# Side-chain substitutions in a minibinder against a Helicobacter DUF1104 protein

The surface covered by the binder was a largely helical stretch near the C-terminus of the DUF1104 domain-containing protein from Helicobacter bizzozeronii. It mixed long, basic side chains with small and hydrophobic ones, and a short loop interrupted it. Every structure and binding outcome described here came from computation, and nothing was measured experimentally.

Target sequence: MKSVKLGLSTLVLASLCSGLWANGVSFKDKSNQELIEMAGKVVPNEVPDYQMELFKRMKGMNAEQKKKFHDQLKEAADKNTENMTMEEFEKRREAIRAAIKARIAKMTRAEYKNSGLSAKSCGCHAKL

Starting binder, 80 residues: SDEDVSWDAVRIRLRPDQPVLEQQEDEEMKQLFRQMQQYARQKRKREFVRAFRRLRRLAKGKKDEDLEFFFEVIAILLSP

Here is the predicted structure of the unmutated complex.
């Protein structure tokens, strides 16, 4: 199949372009509703960026808006993960934790305090 | 155990040019920082954790935001 060989070169180029876009693509271009619908489905390595964007959005909200947003995120995450086995869920949680640790390790104090990745800043990231 | 710790990340936080190391004047704390650097290079988790806990105890009561951040990040990196 010629498409496999041509696809390999194209996949490498596409992967590099996707990788560059993934590195440059943030969640900042998504609506709050799109962010809610993604809850529980974000690839673990992208979860730090996702949680940081959620935190930025919540800083612009009053208390009622924050509660509604948090409740919607939790509900969507529960729905999107409801069919996972316990093993799959635990593996995902561990991968997310590792990704968050790796991100925190590279942060300045100012970045960390403003990120929303602290265990103390918000109790909402355990399921996301 | 040793594979649960990102020693590369730990060593970055212990580089000699980090503020917590450059600004430290207490001789016992400086000695503990040097021990932690050595144990991190050797990936000796038990010894590293023991030195870290002692350093944290000596720093108790100090009002140093850089040192507090250092302890928080190291604790995160060491946690399961």
């Amino acid at each position: 199949m010629k498409s496999v060989k041509l696809g390999l070169s194209t996949l490498v180029l596409a992967s590099l372009c996707s990788g560059l876009w993934a590195n440059g693509v943030s969640f900042k271009d998504k609506s709050n509703q799109e962010l809610i619908e993604m809850a529980g489905k974000v690839v673990p390595n992208e979860v730090p960026d996702y949680q940081m964007e959620l935190f930025k959005r919540m800083k612009g909200m009053n208390a009622e808006q924050k509660k509604k947003f948090h409740d919607q995120l939790k509900e969507a995450a529960d729905k999107n993960t409801e069919n996972m086995t316990m093993e799959e869920f635990e593996k995902r949680r561990e991968a997310i934790r590792a990704a968050i640790k790796a991100r925190i390790a590279k942060m300045t104090r100012a970045e960390y305090k403003n990120s929303g990745l602290s265990a103390k800043s918000c109790g909402c990231h355990a399921k996301l | 155990s040793d594979e649960d710790v990102s020693w590369d990340a730990v060593r970055i936080r212990l580089r000699p040019d980090q503020p917590v190391l450059e600004q430290q004047e207490d001789e016992e704390m400086k000695q503990l920082f040097r021990q932690m650097q050595q144990y991190a290079r050797q990936k000796r988790k038990r010894e590293f954790v023991r030195a870290f806990r002692r350093l944290r105890r000596l720093a108790k009561g100090k009002k140093d935001e850089d040192l507090e951040f250092f302890f928080e990040v190291i604790a995160i990196l060491l946690s399961p």

In the starting model, the binder's fourth helix supplied most of the contacts. Its Glu65, Phe69 and Glu72 met the region of target Thr108, Arg109 and Tyr112, while Val73, Ile76 and Leu77 lay against target Ile104 and Ala105. Binder Arg13, in the first helix, hydrogen-bonded to the target backbone, and binder Ser79, in the terminal loop, reached target Lys101. Each trial altered the best design so far, called the incumbent, and was compared with it.

## Phe69 to Leu and Pro80 to Phe

Once the variant combining Phe69 to Leu and Pro80 to Phe was adopted, the binder was predicted to hold the target far more loosely. Binder Phe69 had rested against target Thr108, Arg109 and Tyr112, whereas the terminal Pro80 had only grazed target Arg97 and Lys101. The variant could not be placed reliably on the target. Leucine lacks the broad aromatic face that suits arginine and tyrosine neighbours, which may explain the loss, but neither substitution was tested alone. The starting design remained the incumbent.

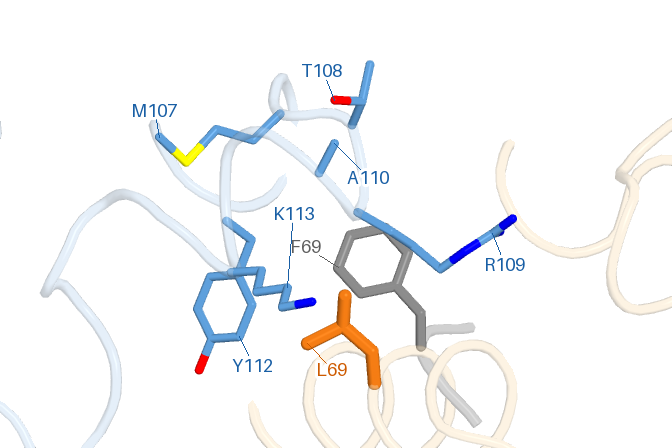
Phe69 to Leu is shown near target Thr108, Arg109 and Tyr112, with the old side chain in gray, the new one in orange and target residues in blue. These views use one predicted model apiece and draw its polar contacts as dashes; some don't hold up in repeat predictions, and the text doesn't count them.

## Ser79 to Pro

Once Ser79 to Pro was introduced, the design became a much weaker binder in the prediction. The backbone of binder Ser79 had hydrogen-bonded to target Lys101, and the variant yielded no dependable model of the complex. Proline restricts the backbone and has no amide hydrogen, so it may have disturbed the geometry needed just beyond the fourth helix. The substitution was discarded.

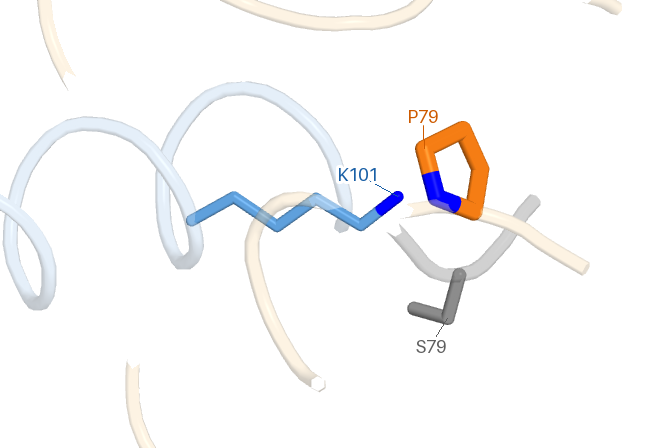
Ser79 to Pro is shown beside target Lys101, with the variant laid onto the earlier design's pose.

## Glu65 to Ile

When Glu65 was changed to Ile, binding was expected to be poorer. In the fourth helix, binder Glu65 had both lain against target Arg109 and formed a salt bridge with it. With isoleucine, the binding arrangement became uncertain. A branched hydrocarbon offers the guanidinium group no polar partner, a plausible reason for the decline, and glutamate was retained.

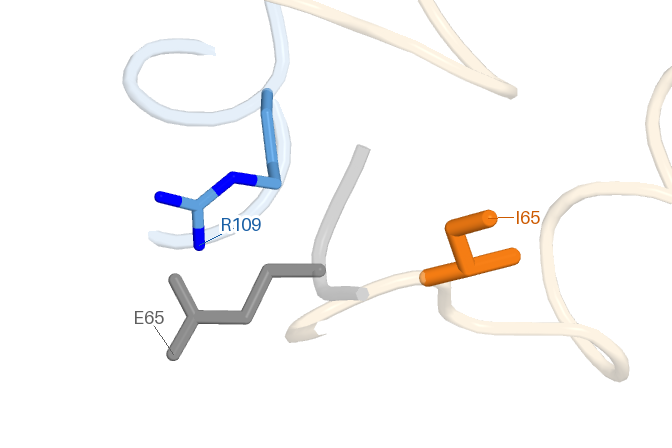
Ile replaces Glu65 next to target Arg109, with the variant superimposed on the earlier design's pose.

## Ala9 to Leu

With the Ala9 to Leu variant adopted, the binder gripped the target more tightly in the model. Binder Ala9, in the first helix, had scarcely reached target Ala105, whereas leucine packed against both Ala102 and Ala105. Alanines leave a shallow, nonpolar patch on a helix, and the longer side chain probably covered it more fully. This variant became the incumbent.

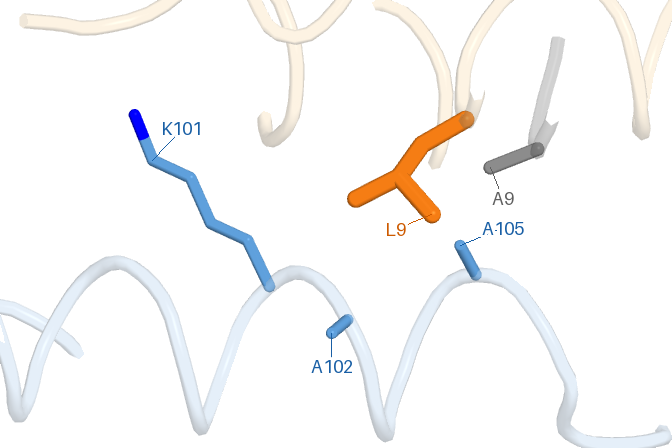
Ala9 to Leu is shown with target Lys101, Ala102 and Ala105.

## Gln38 to Arg

Introducing Gln38 to Arg made the design a tighter binder by prediction. Position 38 lay in the binder's second helix, and neither residue made a persistent contact with the target, so the contacts did not explain the gain. Arg38 was carried forward with Leu9.

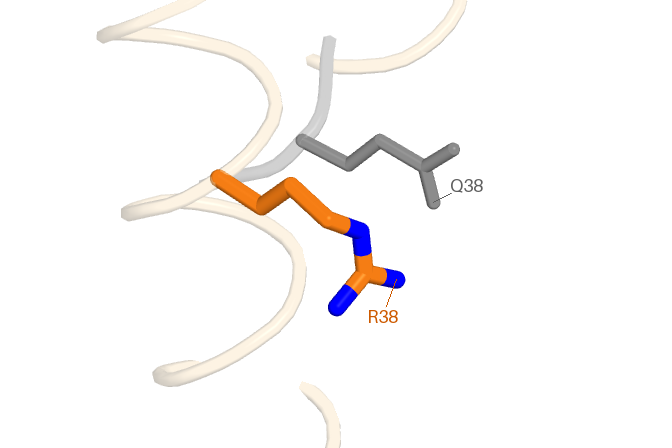
Gln38 to Arg is shown with no target residue close enough to be drawn.

## Arg13 to Asn and Pro80 to Arg

When Arg13 to Asn and Pro80 to Arg were made together, binding was expected to be far poorer. In the incumbent, binder Arg13 packed against target Ala105 and hydrogen-bonded to the backbone of Ala105 and Met107, while the backbone of binder Pro80 bonded to target Arg97. No trustworthy complex emerged for the variant. Asparagine may have been too short to reach the target backbone, and the new arginine may have been repelled by the basic surface. The two effects could not be separated, and both substitutions were dropped.

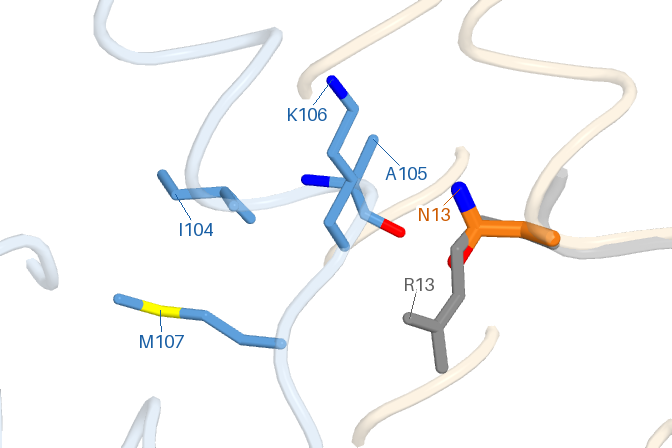
Arg13 to Asn is shown against target Ile104 to Met107, with the variant laid onto the earlier design's pose.

## Ile12 to Val

Once the Ile12 to Val variant was adopted, the modelled binder held the target much more loosely. Binder Ile12, in the first helix, had packed against target Lys106, but valine made no lasting contact. The neighbouring Arg13 also lost its packing against target Ala105, and a new contact between binder Ile76 and target Ala119 did not compensate. Although valine is only one carbon smaller, that extra reach appeared to matter for seating this helix. Isoleucine was kept.

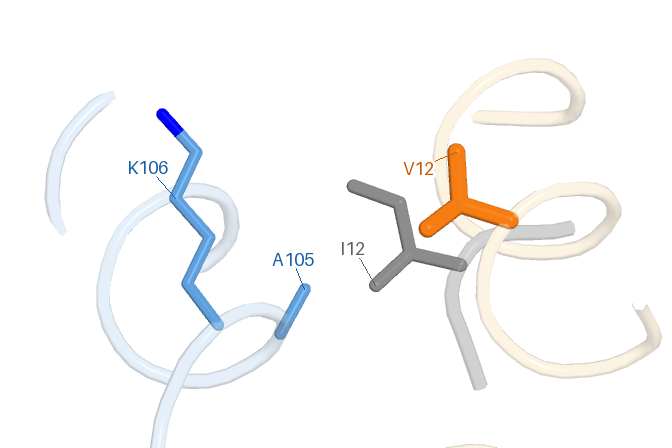
Ile12 to Val is shown beside target Ala105 and Lys106.

## Pro16 to Leu and Pro19 to Lys

Once Pro16 to Leu and Pro19 to Lys were introduced, the design became a tighter binder in the computation. Neither proline, both in the binder's first helix, had touched the target consistently. Leu16 now packed against target Lys106, Lys19 made no steady contact, and binder Leu9 lost a contact it had been making with target Lys101. The hydrocarbon stem of lysine is a reasonable partner for leucine, and removing prolines may also have steadied the helix, so the gain could not be assigned to either substitution. Both joined Leu9 and Arg38 in the new incumbent.

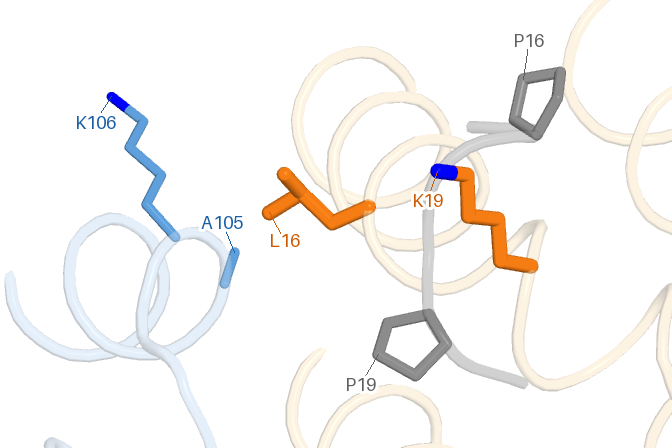
Pro16 to Leu and Pro19 to Lys are shown with target Ala105 and Lys106, the old binder being laid onto the new pose.

## Glu65 to Gln

With Glu65 changed to Gln, predicted binding was comparable to that of the incumbent. Glutamine preserved the packing against target Arg109 and replaced the salt bridge with a hydrogen bond. Read alongside the isoleucine trial, this suggested that binder position 65 needed a polar partner for the arginine but not necessarily a charged one. The incumbent kept its glutamate.

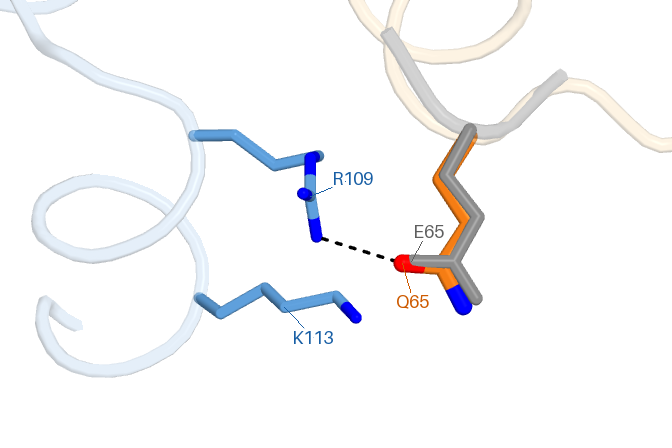
Glu65 to Gln is shown with target Arg109 and Lys113.

## Arg13 to Glu

On adopting the Arg13 to Glu variant, the binder was predicted to bind far more loosely. Arginine had packed against target Ala105 and bonded to the backbone of Ala105 and Met107, whereas the glutamate variant found no convincing placement. Backbone carbonyls exposed where a helix gives way to a loop favor hydrogen-bond donors, and glutamate is both shorter than arginine and an acceptor. Because this substitution stood alone, it tied the loss directly to binder position 13. It was rejected.

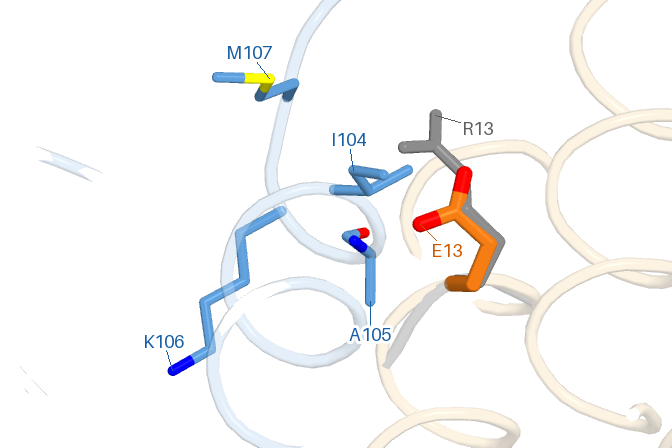
Arg13 to Glu is shown near target Ala105 and Met107, with the variant placed on the earlier design's pose.

## Asp26 to Asn

After Asp26 to Asn was introduced, the design was neither a tighter nor a weaker binder in the model. This binder loop position had no regular contact with the target before or after, consistent with its charge mattering little to the interface. The incumbent was unchanged.

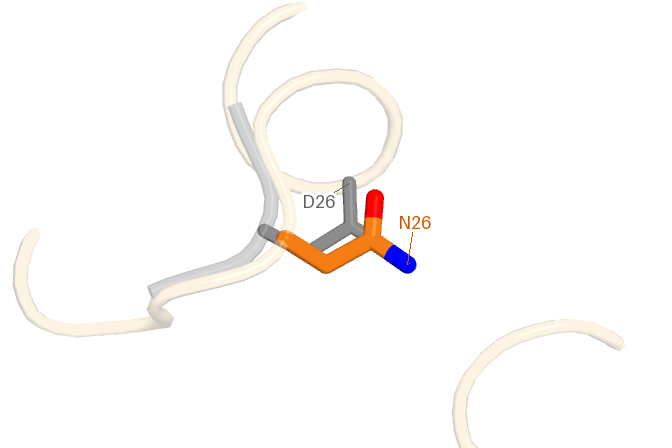
Asp26 to Asn is shown with no target residue near enough to appear.

## Pro80 to Glu

When Pro80 was replaced by Glu, binding was expected to be comparable. Both residues hydrogen-bonded to target Arg97 through the binder's backbone, which probably explained why such different side chains served equally well. The added negative charge formed no salt bridge with the basic residues nearby, and proline was retained.

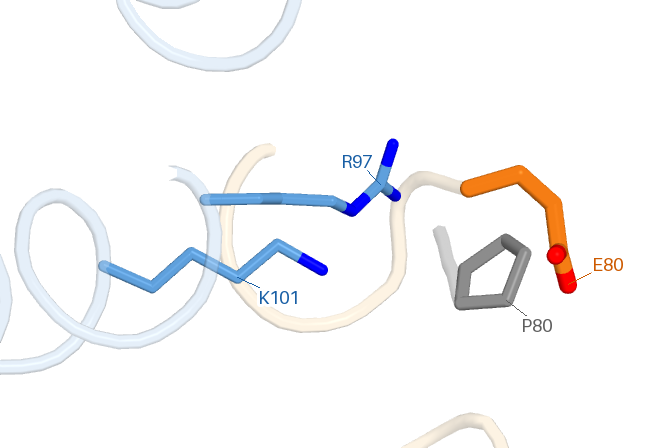
Pro80 to Glu is shown beside target Arg97 and Lys101.

## Ile76 to Leu

With the Ile76 to Leu variant adopted, the binder was computed to bind much as before. Binder Ile76 had packed against target Ile104, and leucine kept that contact while also reaching Lys101 and Ala119. Elsewhere in the fourth helix, Glu72 gained a contact with target Ala119 and Val73 with Ala105, while Leu77 lost its contact with Lys101. The hydrophobic face seemed to accommodate either isomer, and the wider spread of contacts brought no evident advantage. Ile76 stayed.

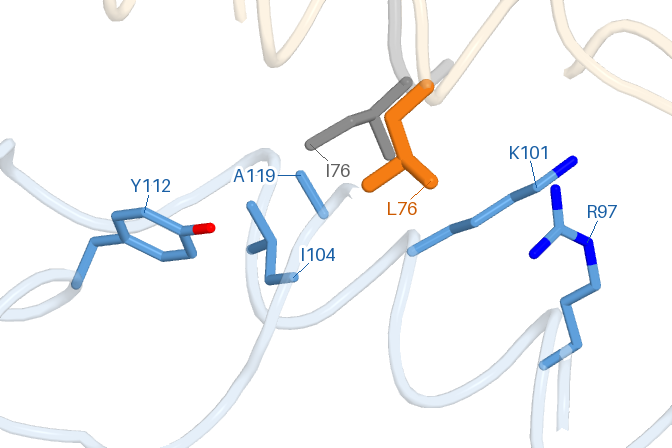
Ile76 to Leu is shown among target Arg97, Lys101, Ile104, Tyr112 and Ala119.

## Ile12 to Tyr

Introducing Ile12 to Tyr left the design neither tighter nor weaker in predicted binding. Tyrosine packed against target Lys106 as isoleucine had, but binder Leu16 lost its own contact with that lysine. Together with the valine result, this suggested that position 12 needed enough length to reach Lys106, and that further bulk merely redistributed the packing. The substitution was not carried forward.

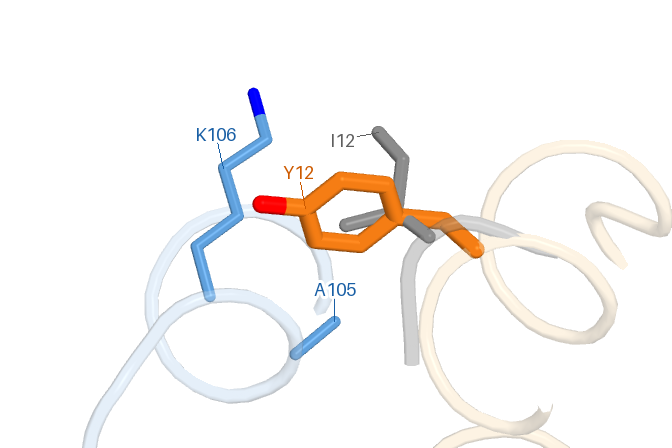
Ile12 to Tyr is shown with target Ala105 and Lys106.

## Glu65 to Gln and Phe71 to Ile

When Glu65 to Gln and Phe71 to Ile were made together, modelled binding was again comparable. Binder Gln65 once more packed against target Arg109 and exchanged the salt bridge for a hydrogen bond. Position 71, also in the fourth helix, had no stable target contact as either residue. Since Gln65 alone had made little difference, Ile71 appeared to be tolerated too. The incumbent stood.

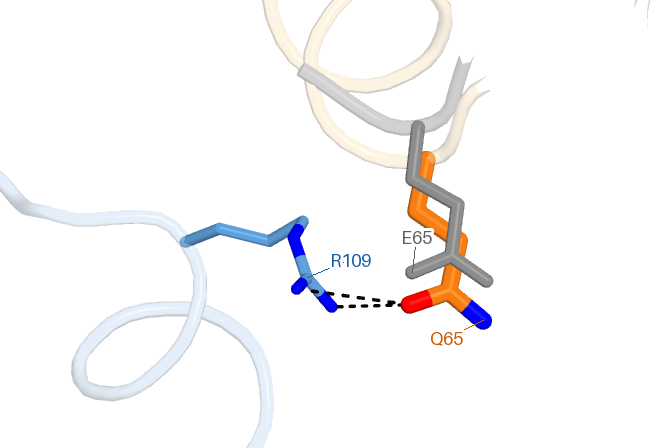
Glu65 to Gln is shown facing target Arg109.

## Arg13 to Ile and Pro80 to Val

Once the variant with Arg13 to Ile and Pro80 to Val was adopted, the binder was expected to hold the target far more loosely. Binder Arg13 had bonded to the target backbone at Ala105 and Met107, and Pro80 to Arg97, but the variant's position on the target could not be established. Isoleucine cannot donate side-chain hydrogen bonds, and position 80 had already tolerated glutamate. Loss of the arginine was therefore the likelier cause, although Val80 was not tested separately. Neither was kept.

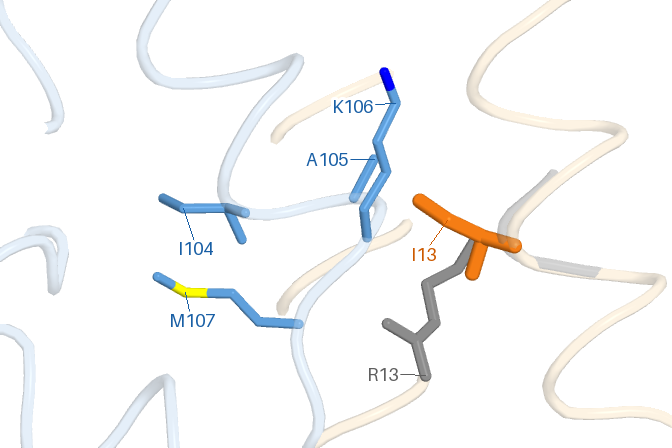
Arg13 to Ile is shown against target Ile104 to Met107, with the variant laid onto the earlier design's pose.

## Arg13 to Met and Ser79 to Asp

Once Arg13 to Met and Ser79 to Asp were introduced, the design became a far weaker binder by prediction. No reliable complex remained to show the bonds that binder Arg13 had made to target Ala105 and Met107, or that Ser79 had made to Lys101. Methionine has much of arginine's length but none of its donor groups, so the result fitted a need for hydrogen bonding at position 13. Asp79 may also have contributed, and the pair was discarded.

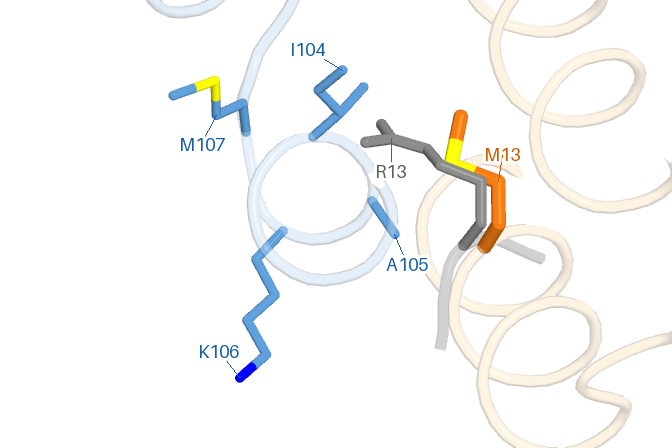
Arg13 to Met is shown with target Ile104, Ala105, Lys106 and Met107.

## The resulting design and the target's preferences

The best design carried Ala9 to Leu, Pro16 to Leu, Pro19 to Lys and Gln38 to Arg. It was predicted to bind far better than the starting design, and its interface was modelled with confidence.

Final binder sequence: SDEDVSWDLVRIRLRLDQKVLEQQEDEEMKQLFRQMQRYARQKRKREFVRAFRRLRRLAKGKKDEDLEFFFEVIAILLSP

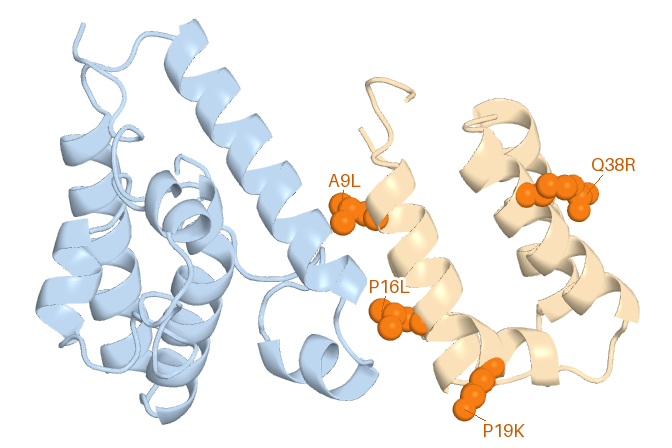
The whole final complex is shown with the target in pale blue, the binder in pale orange and the side chains that differ from the start as orange spheres.

The predictions favored a binder that covered the target's alanines and lysine stems with nonpolar side chains while supplying polar partners around them. In the binder's first helix, this meant leucine at position 9 over target Ala102 and Ala105, and a residue at 12 long enough to reach Lys106, such as isoleucine or tyrosine. Leu16 also met Lys106, although its benefit was seen only together with Lys19. Arginine was preferred at 13, where it bonded to the target backbone at Ala105 and Met107, and every variant lacking it fared far worse. Arg38 was favored for reasons the contacts did not reveal.

In the fourth helix, the models favored glutamate or glutamine at 65 opposite target Arg109, which also formed a salt bridge with binder Asp66. Phe69 lay against target Thr108, Arg109 and Tyr112, and Glu72 bonded to Tyr112. The aliphatic Val73, Ile76 and Leu77 covered target Ile104, Ala105 and Lys101, with leucine equally acceptable at 76. Of these positions, 66, 72, 73 and 77 were never varied. Binder residues 79 and 80 reached target Lys101 and Arg97 through their backbone.

The predictions argued against replacing Arg13, shortening Ile12 to valine, placing a hydrophobic residue such as isoleucine at 65, or putting proline at 79. They also suggested caution in removing the ring of Phe69, although that substitution was only examined as part of a pair.